# Editing a minibinder against a Pirellulaceae cytidine deaminase

Target, cytidine deaminase from Pirellulaceae: MHSSITDKGLSQLFQAATDLVARRLPTGEAVAAAILTQSHQIYTGIWIDAALDAAALCAETGPICEAHRTNEVVLASVCVMRESTNGDIQVVPACGICQERLSYWGMDLVVGIPGTKIDGVCDFLPLSALRPHYWRDVLPKKLQ

Starting binder: RPDRPPRLRPIEPSAEIIARDADGNYATALLYRDIDTGEDWVITRRFDADDQIDEITVEPIPQ

Folding the sequences together gives this model.
Amino acid sequence: MHSSITDKGLSQLFQAATDLVARRLPTGEAVAAAILTQSHQIYTGIWIDAALDAAALCAETGPICEAHRTNEVVLASVCVMRESTNGDIQVVPACGICQERLSYWGMDLVVGIPGTKIDGVCDFLPLSALRPHYWRDVLPKKLQ
Amino acid sequence: RPDRPPRLRPIEPSAEIIARDADGNYATALLYRDIDTGEDWVITRRFDADDQIDEITVEPIPQ
Repeated sequence: MHSSITDKGLSQLFQAATDLVARRLPTGEAVAAAILTQSHQIYTGIWIDAALDAAALCAETGPICEAHRTNEVVLASVCVMRESTNGDIQVVPACGICQERLSYWGMDLVVGIPGTKIDGVCDFLPLSALRPHYWRDVLPKKLQ
Repeated sequence: RPDRPPRLRPIEPSAEIIARDADGNYATALLYRDIDTGEDWVITRRFDADDQIDEITVEPIPQ
């Protein structure tokens, strides 16, 4: 009747991102992300670089758009990188642009950061812990 | 047609926060409405003292 997501589900999410790196980006620098929805769907994406940094797309961009297109609520997001061929996978916290986009589903949405709880390499914290001081928080409630 | 996941729209602009207990654990709840049926749902997140997520639940609110 209802669903529950715990460390096991978050491990599956993290592994989806790392598996995508291995399949799609076997050499060089690699950045991938995965997003988990309320229906337990996992959407993945790869970073799209650009000559102008403002035109680059975070690895989260594709999965964000896909979750929204399917009218699903995003519950969790994780981004991983590898700096070079044969390098270790590192968890990368969502950048400010992706934090803004993910906040569409609320500040209690959880995002991956470096840590140890999930597979020894990742923790999941709410967006509010990553961005405790947000510029809109000082506006009157009706303007937020 | 097979059952589909509910299509949920938030009812409130922000989650309701349940204050930290003696061990520092807390929870948030955000209310949604299924846009197809009009039934209400809650997404609850339970966090420990270090803000780490312990559990996320998605469940309908009884009538």

All structures and binding outcomes here are computed from a model's assessment of the interface, and none is measured.

## p.Ile17Val + p.Ile35Val + p.Arg45Met

The starting design is the first incumbent, the best design so far. Its Arg45, on strand 4, forms a salt bridge with target Asp108 and hydrogen-bonds to that residue's backbone. Binder Ile35 grazes target Asn71, while Ile17 has no lasting contact.

The mutant ranks far lower and cannot be placed reliably on the target. Methionine cannot pair with a carboxylate, so Asp108 may be left without a partner, though the valines could also contribute.

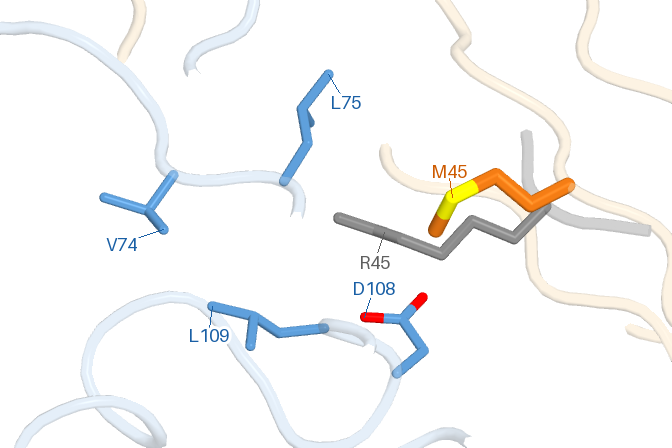
p.Arg45Met near target Asp108 and Leu109, overlaid on the incumbent's pose, with the old side chain gray, the new one orange and target residues blue. These views use one predicted model apiece and draw its polar contacts as dashes; only those that persist from model to model count as bonds in the text.

## p.Tyr26Phe + p.Val58Tyr + p.Pro60Ala

On binder strand 5, Val58 pairs its backbone with target Ser3, and Pro60 rests against target Met1 and His2. Binder Tyr26 just reaches target Pro126.

These edits are predicted to weaken binding greatly, and the binding mode becomes uncertain. A bulky tyrosine may crowd the paired strands, and alanine gives up proline's rigidity.

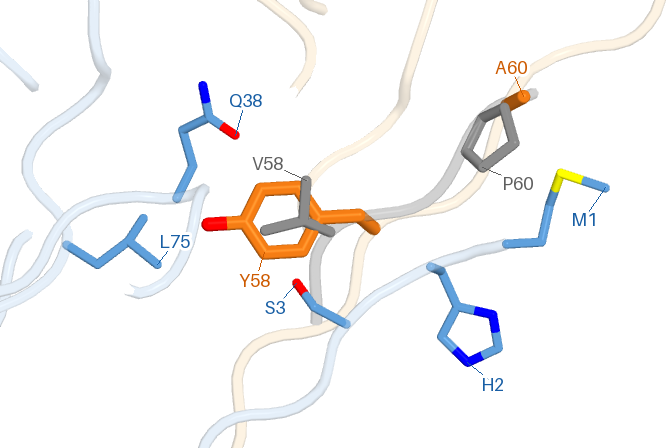
p.Val58Tyr + p.Pro60Ala near target Met1, His2 and Ser3, overlaid on the incumbent's pose.

## p.Glu55Lys + p.Glu59Phe

Both glutamates lie on binder strand 5, where Glu55 hydrogen-bonds to target Ser4 and Glu59 leans on target His2.

The mutant underperforms in silico, with no dependable pose. Lysine cannot accept a hydrogen bond as glutamate does, and phenylalanine may suit this polar stretch poorly.

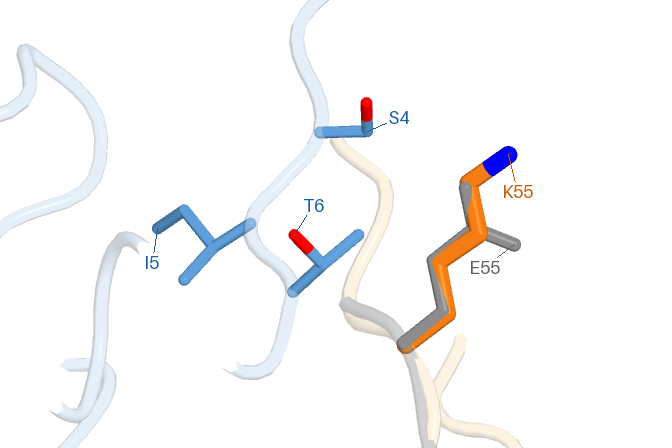
p.Glu55Lys beside target Ser4, Ile5 and Thr6.

## p.Thr28Tyr + p.Val58Ser

Binder Thr28, on strand 3, touches and hydrogen-bonds to target Asp108. Binder Val58 pairs with the backbone of target Ser3.

The pair is predicted to destabilize the complex severely, and no convincing arrangement emerges. Tyrosine probably carries its hydroxyl too far out to replace threonine's, while serine favors a strand less than valine does.

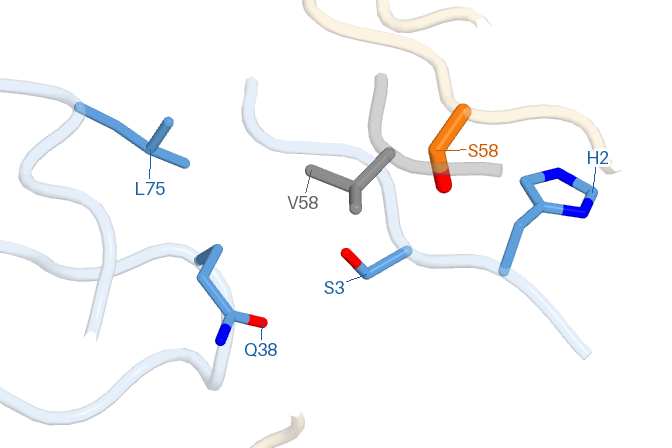
p.Val58Ser near target Ser3, Gln38 and Leu75, overlaid on the incumbent's pose.

## p.Arg7Lys + p.Phe47Lys + p.Gln52Tyr

Binder Phe47, on strand 4, covers target Val110 and Pro126. In the binder's loops, Arg7 contacts target Asn71, and Gln52 hydrogen-bonds to target Asp123 while touching Leu125.

This mutant falls far below the incumbent in the ranking, and its placement is unresolved. One plausible cost is the charge that lysine brings to a nonpolar patch.

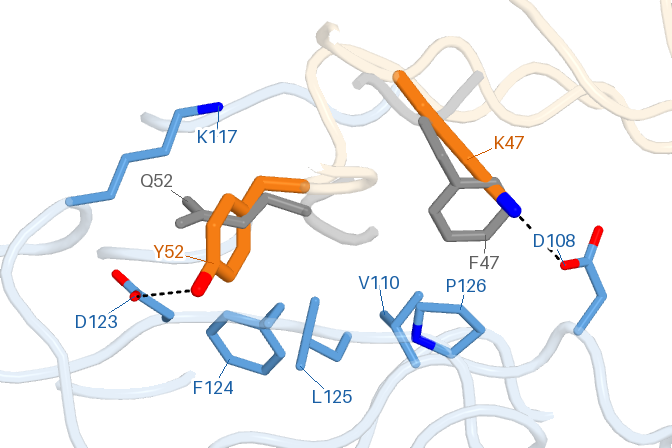
p.Gln52Tyr + p.Phe47Lys near target Val110, Asp123, Leu125 and Pro126.

## p.Leu8Gln + p.Ile56Val

Binder Ile56 pairs its backbone with target Ile5 and sets its side chain against target Leu75. Leu8, on binder strand 1, brushes target Asn71 and Val73.

Predicted binding is much weaker, and the model settles on no clear pose. Valine may be too short to reach Leu75, and polar glutamine could disturb the binder's own packing.

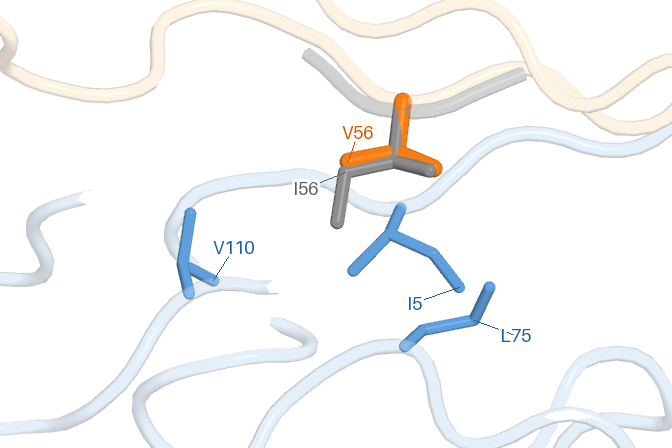
p.Ile56Val among target Ile5, Leu75 and Val110.

## p.Leu30Arg + p.Arg45Met

Leu30, on binder strand 3, makes only glancing contact with target Trp105. Binder Arg45 supplies the salt bridge and hydrogen bond to target Asp108.

The mutant outperforms the incumbent by a wide margin in silico and replaces it. Arg30 now forms the salt bridge to Asp108, with Met45 lying against the same residue. Binder Ile56 gains side-chain contact with target Ile5, while binder Thr57 leaves target Ser4.

Met45 also appeared in the first mutant, which had no replacement arginine. The comparison suggests that relocating the charge makes methionine acceptable, although neither edit is tested alone.

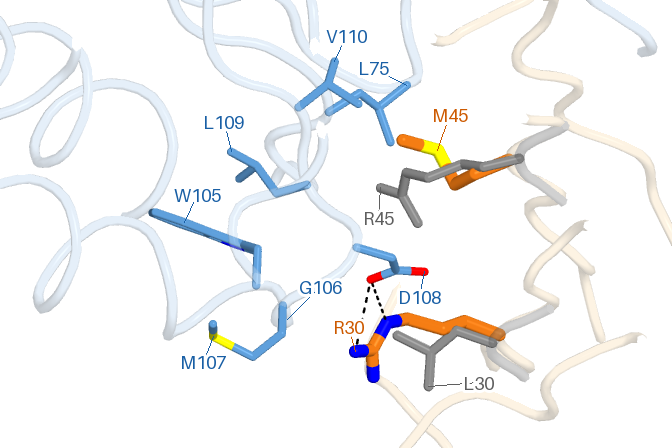
p.Arg45Met + p.Leu30Arg around target Trp105, Asp108 and Val110.

## p.Tyr26Arg + p.Ile35Val + p.Glu59Arg

The incumbent now carries Arg30 and Met45. Its Tyr26 and Ile35 skim target Pro126 and Asn71, respectively, and its Glu59 rests on target His2.

A steep drop in rank follows, with no trustworthy pose. These modest contacts do little to explain it, though the added positive charge may unsettle the binder's sheet.

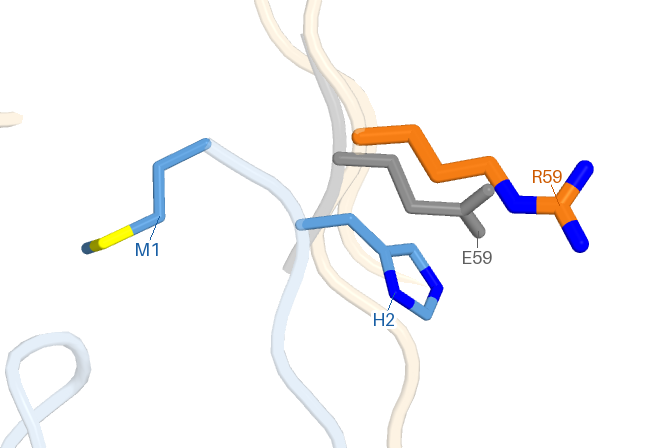
p.Glu59Arg beside target Met1 and His2, overlaid on the incumbent's pose.

## p.Pro5Glu + p.Ile35Leu + p.Gln52Phe

All of these positions lie in binder loops. Pro5 touches target Ser39, Ile35 grazes target Asn71, and Gln52 hydrogen-bonds to target Asp123.

The edits are predicted to destabilize the complex strongly, leaving its geometry in doubt. Phenylalanine offers Asp123 no hydrogen bond donor, which may account for part of the loss.

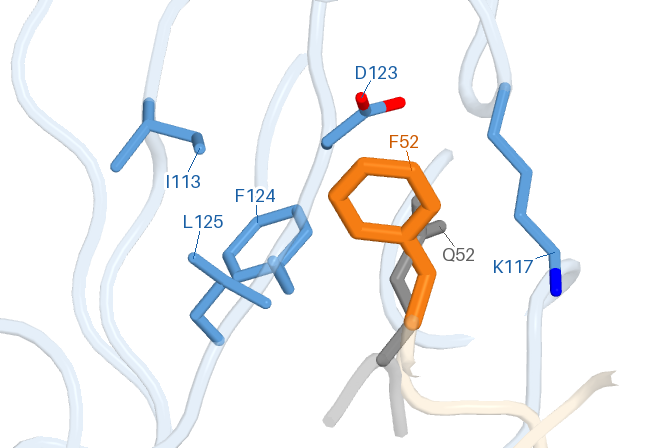
p.Gln52Phe near target Lys117, Asp123 and Leu125.

## p.Pro5Ser + p.Gln52Arg + p.Val58Ile

Binder Pro5 sits against target Ser39, and Gln52 hydrogen-bonds to target Asp123. Binder Val58 pairs with target Ser3 and also touches target Gln38.

This combination is predicted to strengthen binding and becomes the incumbent. Arg52 forms a salt bridge with Asp123, while Ser5 and Ile58 keep their predecessors' contacts. The new charge pair is a likely benefit, and isoleucine may fill its space better, but their shares cannot be separated.

The gain comes despite losses. Binder Arg30 no longer bridges to target Asp108, Ile43 leaves target Val73, and Glu55 touches target Ser4 without its hydrogen bond.

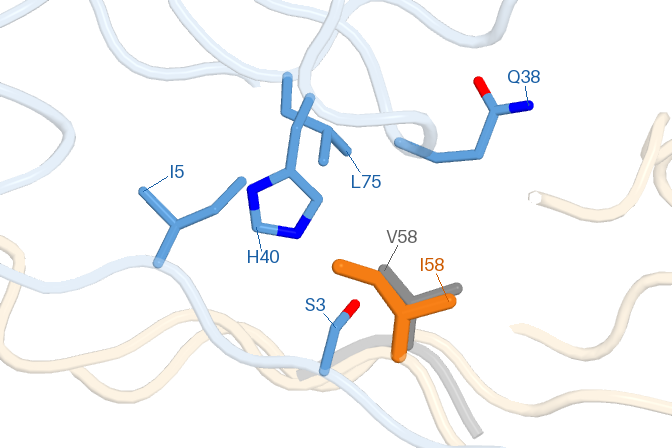
p.Val58Ile near target Ser3, Gln38 and Leu75.

## p.Arg7Met + p.Leu8Arg + p.Arg30Leu

The incumbent now includes Ser5, Arg52 and Ile58. Its Arg7 lightly touches target Asn71, its Leu8 brushes target Gln38, Asn71 and Val73, and its Arg30 grazes target Trp105.

The mutant ranks far lower and lacks a credible pose. With Leu30 and Met45 together, neither position offers a positive charge near target Asp108. That could matter even without a steady salt bridge, but Arg8 may equally disrupt local packing.

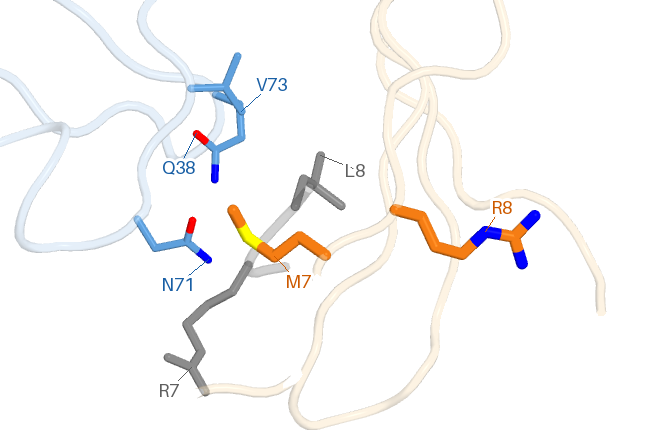
p.Leu8Arg + p.Arg7Met near target Gln38, Asn71 and Val73, overlaid on the incumbent's pose.

## p.Tyr32Met + p.Phe47Leu

These edits replace aromatic residues on the binder's sheet. Tyr32 lies against target Val73, and Phe47 against target Val110 and Pro126.

The mutant badly underperforms in silico, and its docking is uncertain. Both replacements are nonpolar, which suggests that the breadth and rigidity of a ring matter at one or both sites.

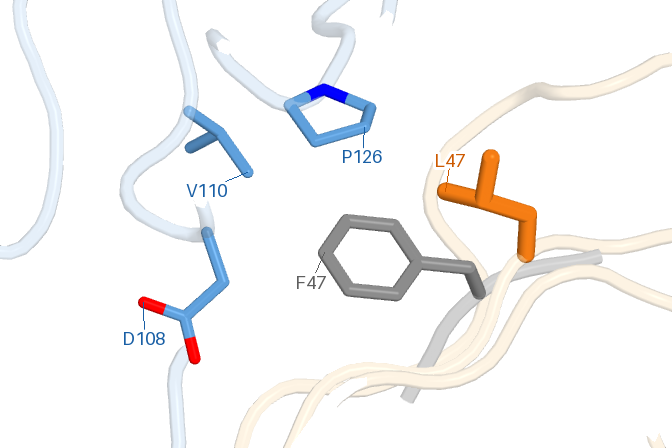
p.Phe47Leu near target Asp108, Val110 and Pro126.

## p.Ser5Pro + p.Ala15Pro

Binder Ser5 contacts target Ser39, and Ala15, in another loop, just reaches target Asp108.

The prolines are predicted to weaken binding. Yet Pro5 keeps the Ser39 contact, Pro15 rests against Asp108, and binder Arg30 regains its salt bridge there. The contacts do not explain the decline; proline's restriction of the loop backbone is one possibility.

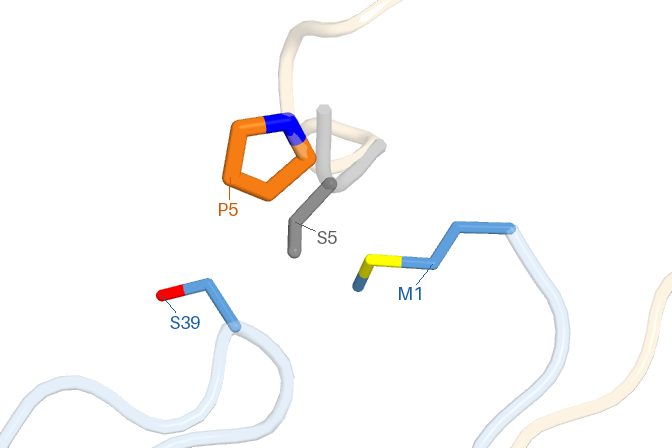
p.Ser5Pro beside target Met1 and Ser39.

## p.Thr28Leu + p.Ile43Met + p.Asp51His

Binder Thr28 hydrogen-bonds to target Asp108. Ile43, on binder strand 4, meets target Leu75, and Asp51, in the following loop, touches Ala129 in a target helix.

The modelled complex is greatly destabilized, with no well-defined pose. Leucine removes the hydroxyl facing Asp108, and flexible methionine may fit Leu75 less snugly than isoleucine.

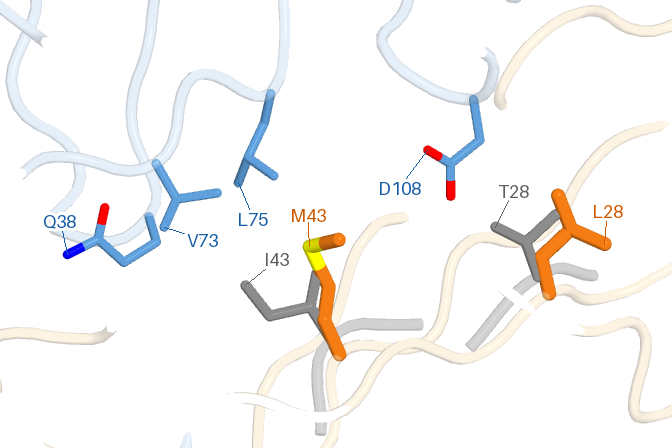
p.Ile43Met + p.Thr28Leu near target Leu75 and Asp108, overlaid on the incumbent's pose.

## p.Asp3Glu + p.Phe47Lys

Asp3, near the binder's N terminus, makes faint contact with target Met1. Binder Phe47 spans target Val110 and Pro126.

These edits rank far below the incumbent. Glu3 has no lasting contact, and Lys47 keeps Pro126 but loses Val110. Binder Asp51 shifts from target Ala129 to Pro126, while binder Arg7 and Ile58 gain contact with target Asn71 and Leu75, respectively. Because Asp3 is peripheral, uncovering Val110 is the likelier cause, consistent with the earlier mutants at position 47.

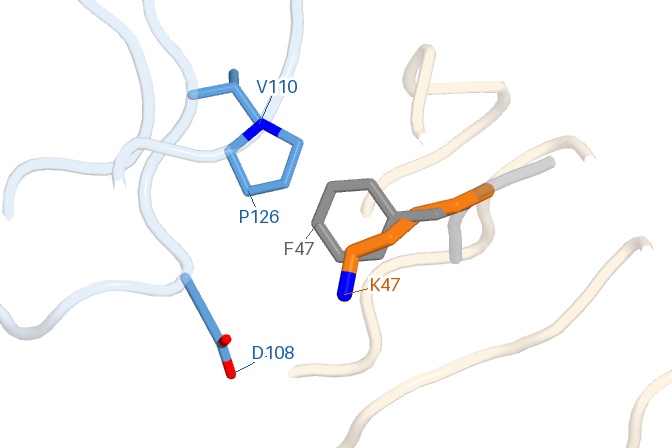
p.Phe47Lys near target Asp108, Val110 and Pro126.

## p.Ala15Arg + p.Arg52Met + p.Ile58Val

Binder Ala15 grazes target Asp108, and Arg52 forms a salt bridge with target Asp123. Binder Ile58 pairs with target Ser3 and touches Gln38.

Binding is predicted to weaken sharply. Arg15 touches Asp108 without forming a salt bridge, Met52 lies against target Asp123 and Leu125, and Val58 keeps isoleucine's partners. Binder Ile43 and Asp51 regain target Val73 and Pro126, and Glu55 recovers its hydrogen bond to target Ser4. These gains apparently fail to offset the costs, of which the lost charge pair at Asp123 is the most visible.

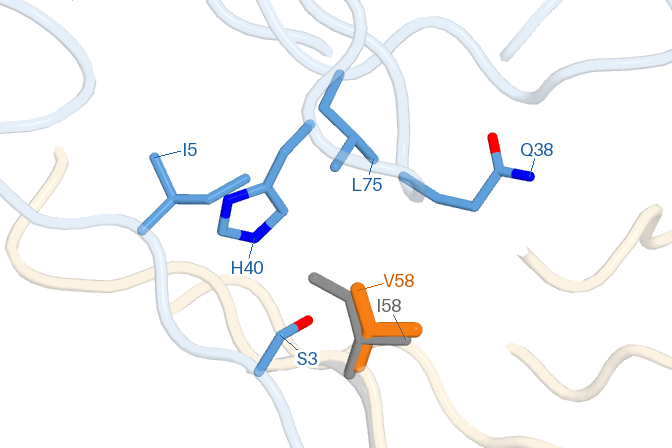
p.Ile58Val near target Ser3, Gln38 and Leu75.

## p.Leu8Asn + p.Arg52Tyr + p.Pro60Val

Binder Leu8 skims target Gln38, Asn71 and Val73. Arg52 pairs with the charge of target Asp123, and Pro60 rests on target His2.

The mutant ranks lower. Tyr52 spreads across target Lys117, Asp123 and Leu125 but cannot form a salt bridge. Val60 pairs its backbone with target Met1, and Asn8 only grazes Asn71. The binder's Arg30, Ile43 and Asp51 recover contacts, while its Ser5 and Pro6 let go of target Ser39 and Gln38. Either that loosened loop or the missing Asp123 bridge could explain the result.

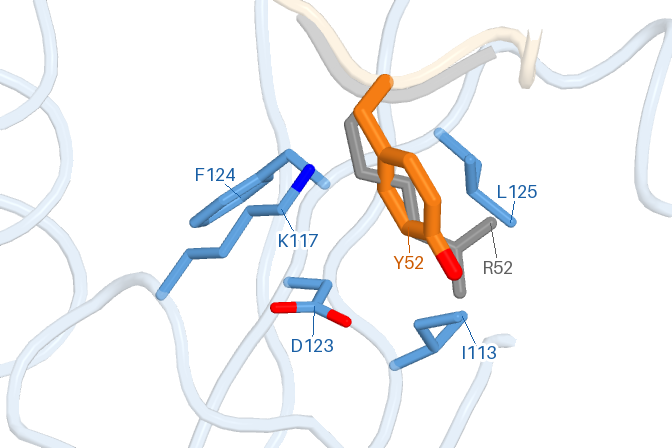
p.Arg52Tyr near target Lys117, Asp123 and Leu125.

## p.Asp54Trp + p.Glu55Tyr + p.Pro60Met

Along binder strand 5, Asp54 forms a salt bridge with target Lys117, Glu55 touches target Ser4, and Pro60 contacts target His2.

In silico, the mutant underperforms by a large margin. Trp54 only brushes target Asp7 and Lys117, Tyr55 moves to target Thr6, and Met60 scarcely reaches target Met1. The larger side chains seem to give up a charge pair for little useful packing.

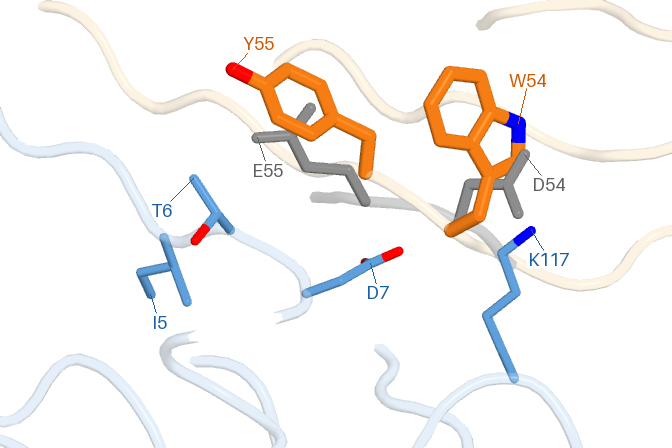
p.Glu55Tyr + p.Asp54Trp near target Thr6, Asp7 and Lys117, with the incumbent binder overlaid on the mutant's pose.

## The final design

The best design carries p.Pro5Ser + p.Leu30Arg + p.Arg45Met + p.Gln52Arg + p.Val58Ile. It ranks far higher than the start, and its interface is predicted with confidence.

Final binder: RPDRSPRLRPIEPSAEIIARDADGNYATARLYRDIDTGEDWVITMRFDADDRIDEITIEPIPQ

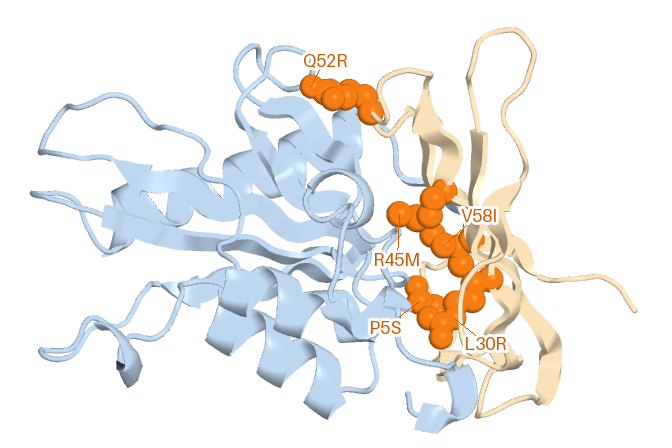
The whole final complex, with the target pale blue, the binder pale orange and side chains that differ from the start as orange spheres.

## What this target wants

Every mutant combines edits, so preferences at single positions remain inferences. The predictions favor a binder strand that pairs with the target's N-terminal strand, through Ile56 to target Ile5 and Ile58 to target Ser3. Isoleucine suits both positions, and binder Ile53 adds backbone pairing with target Phe124.

They also favor nonpolar cover: aromatic Phe47 over target Val110 and Pro126, Tyr32 over target Val73, and branched Ile43 and Ile56 against target Leu75.

Around these patches, the favored binder complements the target's charges, with Arg52 at target Asp123 and Asp54 at target Lys117. Target Asp108 is best served by the small hydroxyl-bearing Thr28 together with Met45 and a nearby Arg30, although that arginine's salt bridge is absent from the final model.

The predictions argue against replacing the ring at binder position 47, putting bulky residues at 28, 54 or 58, placing nonpolar or aromatic residues at 52, and leaving both 30 and 45 without arginine. Extra contacts elsewhere do not by themselves improve predicted binding.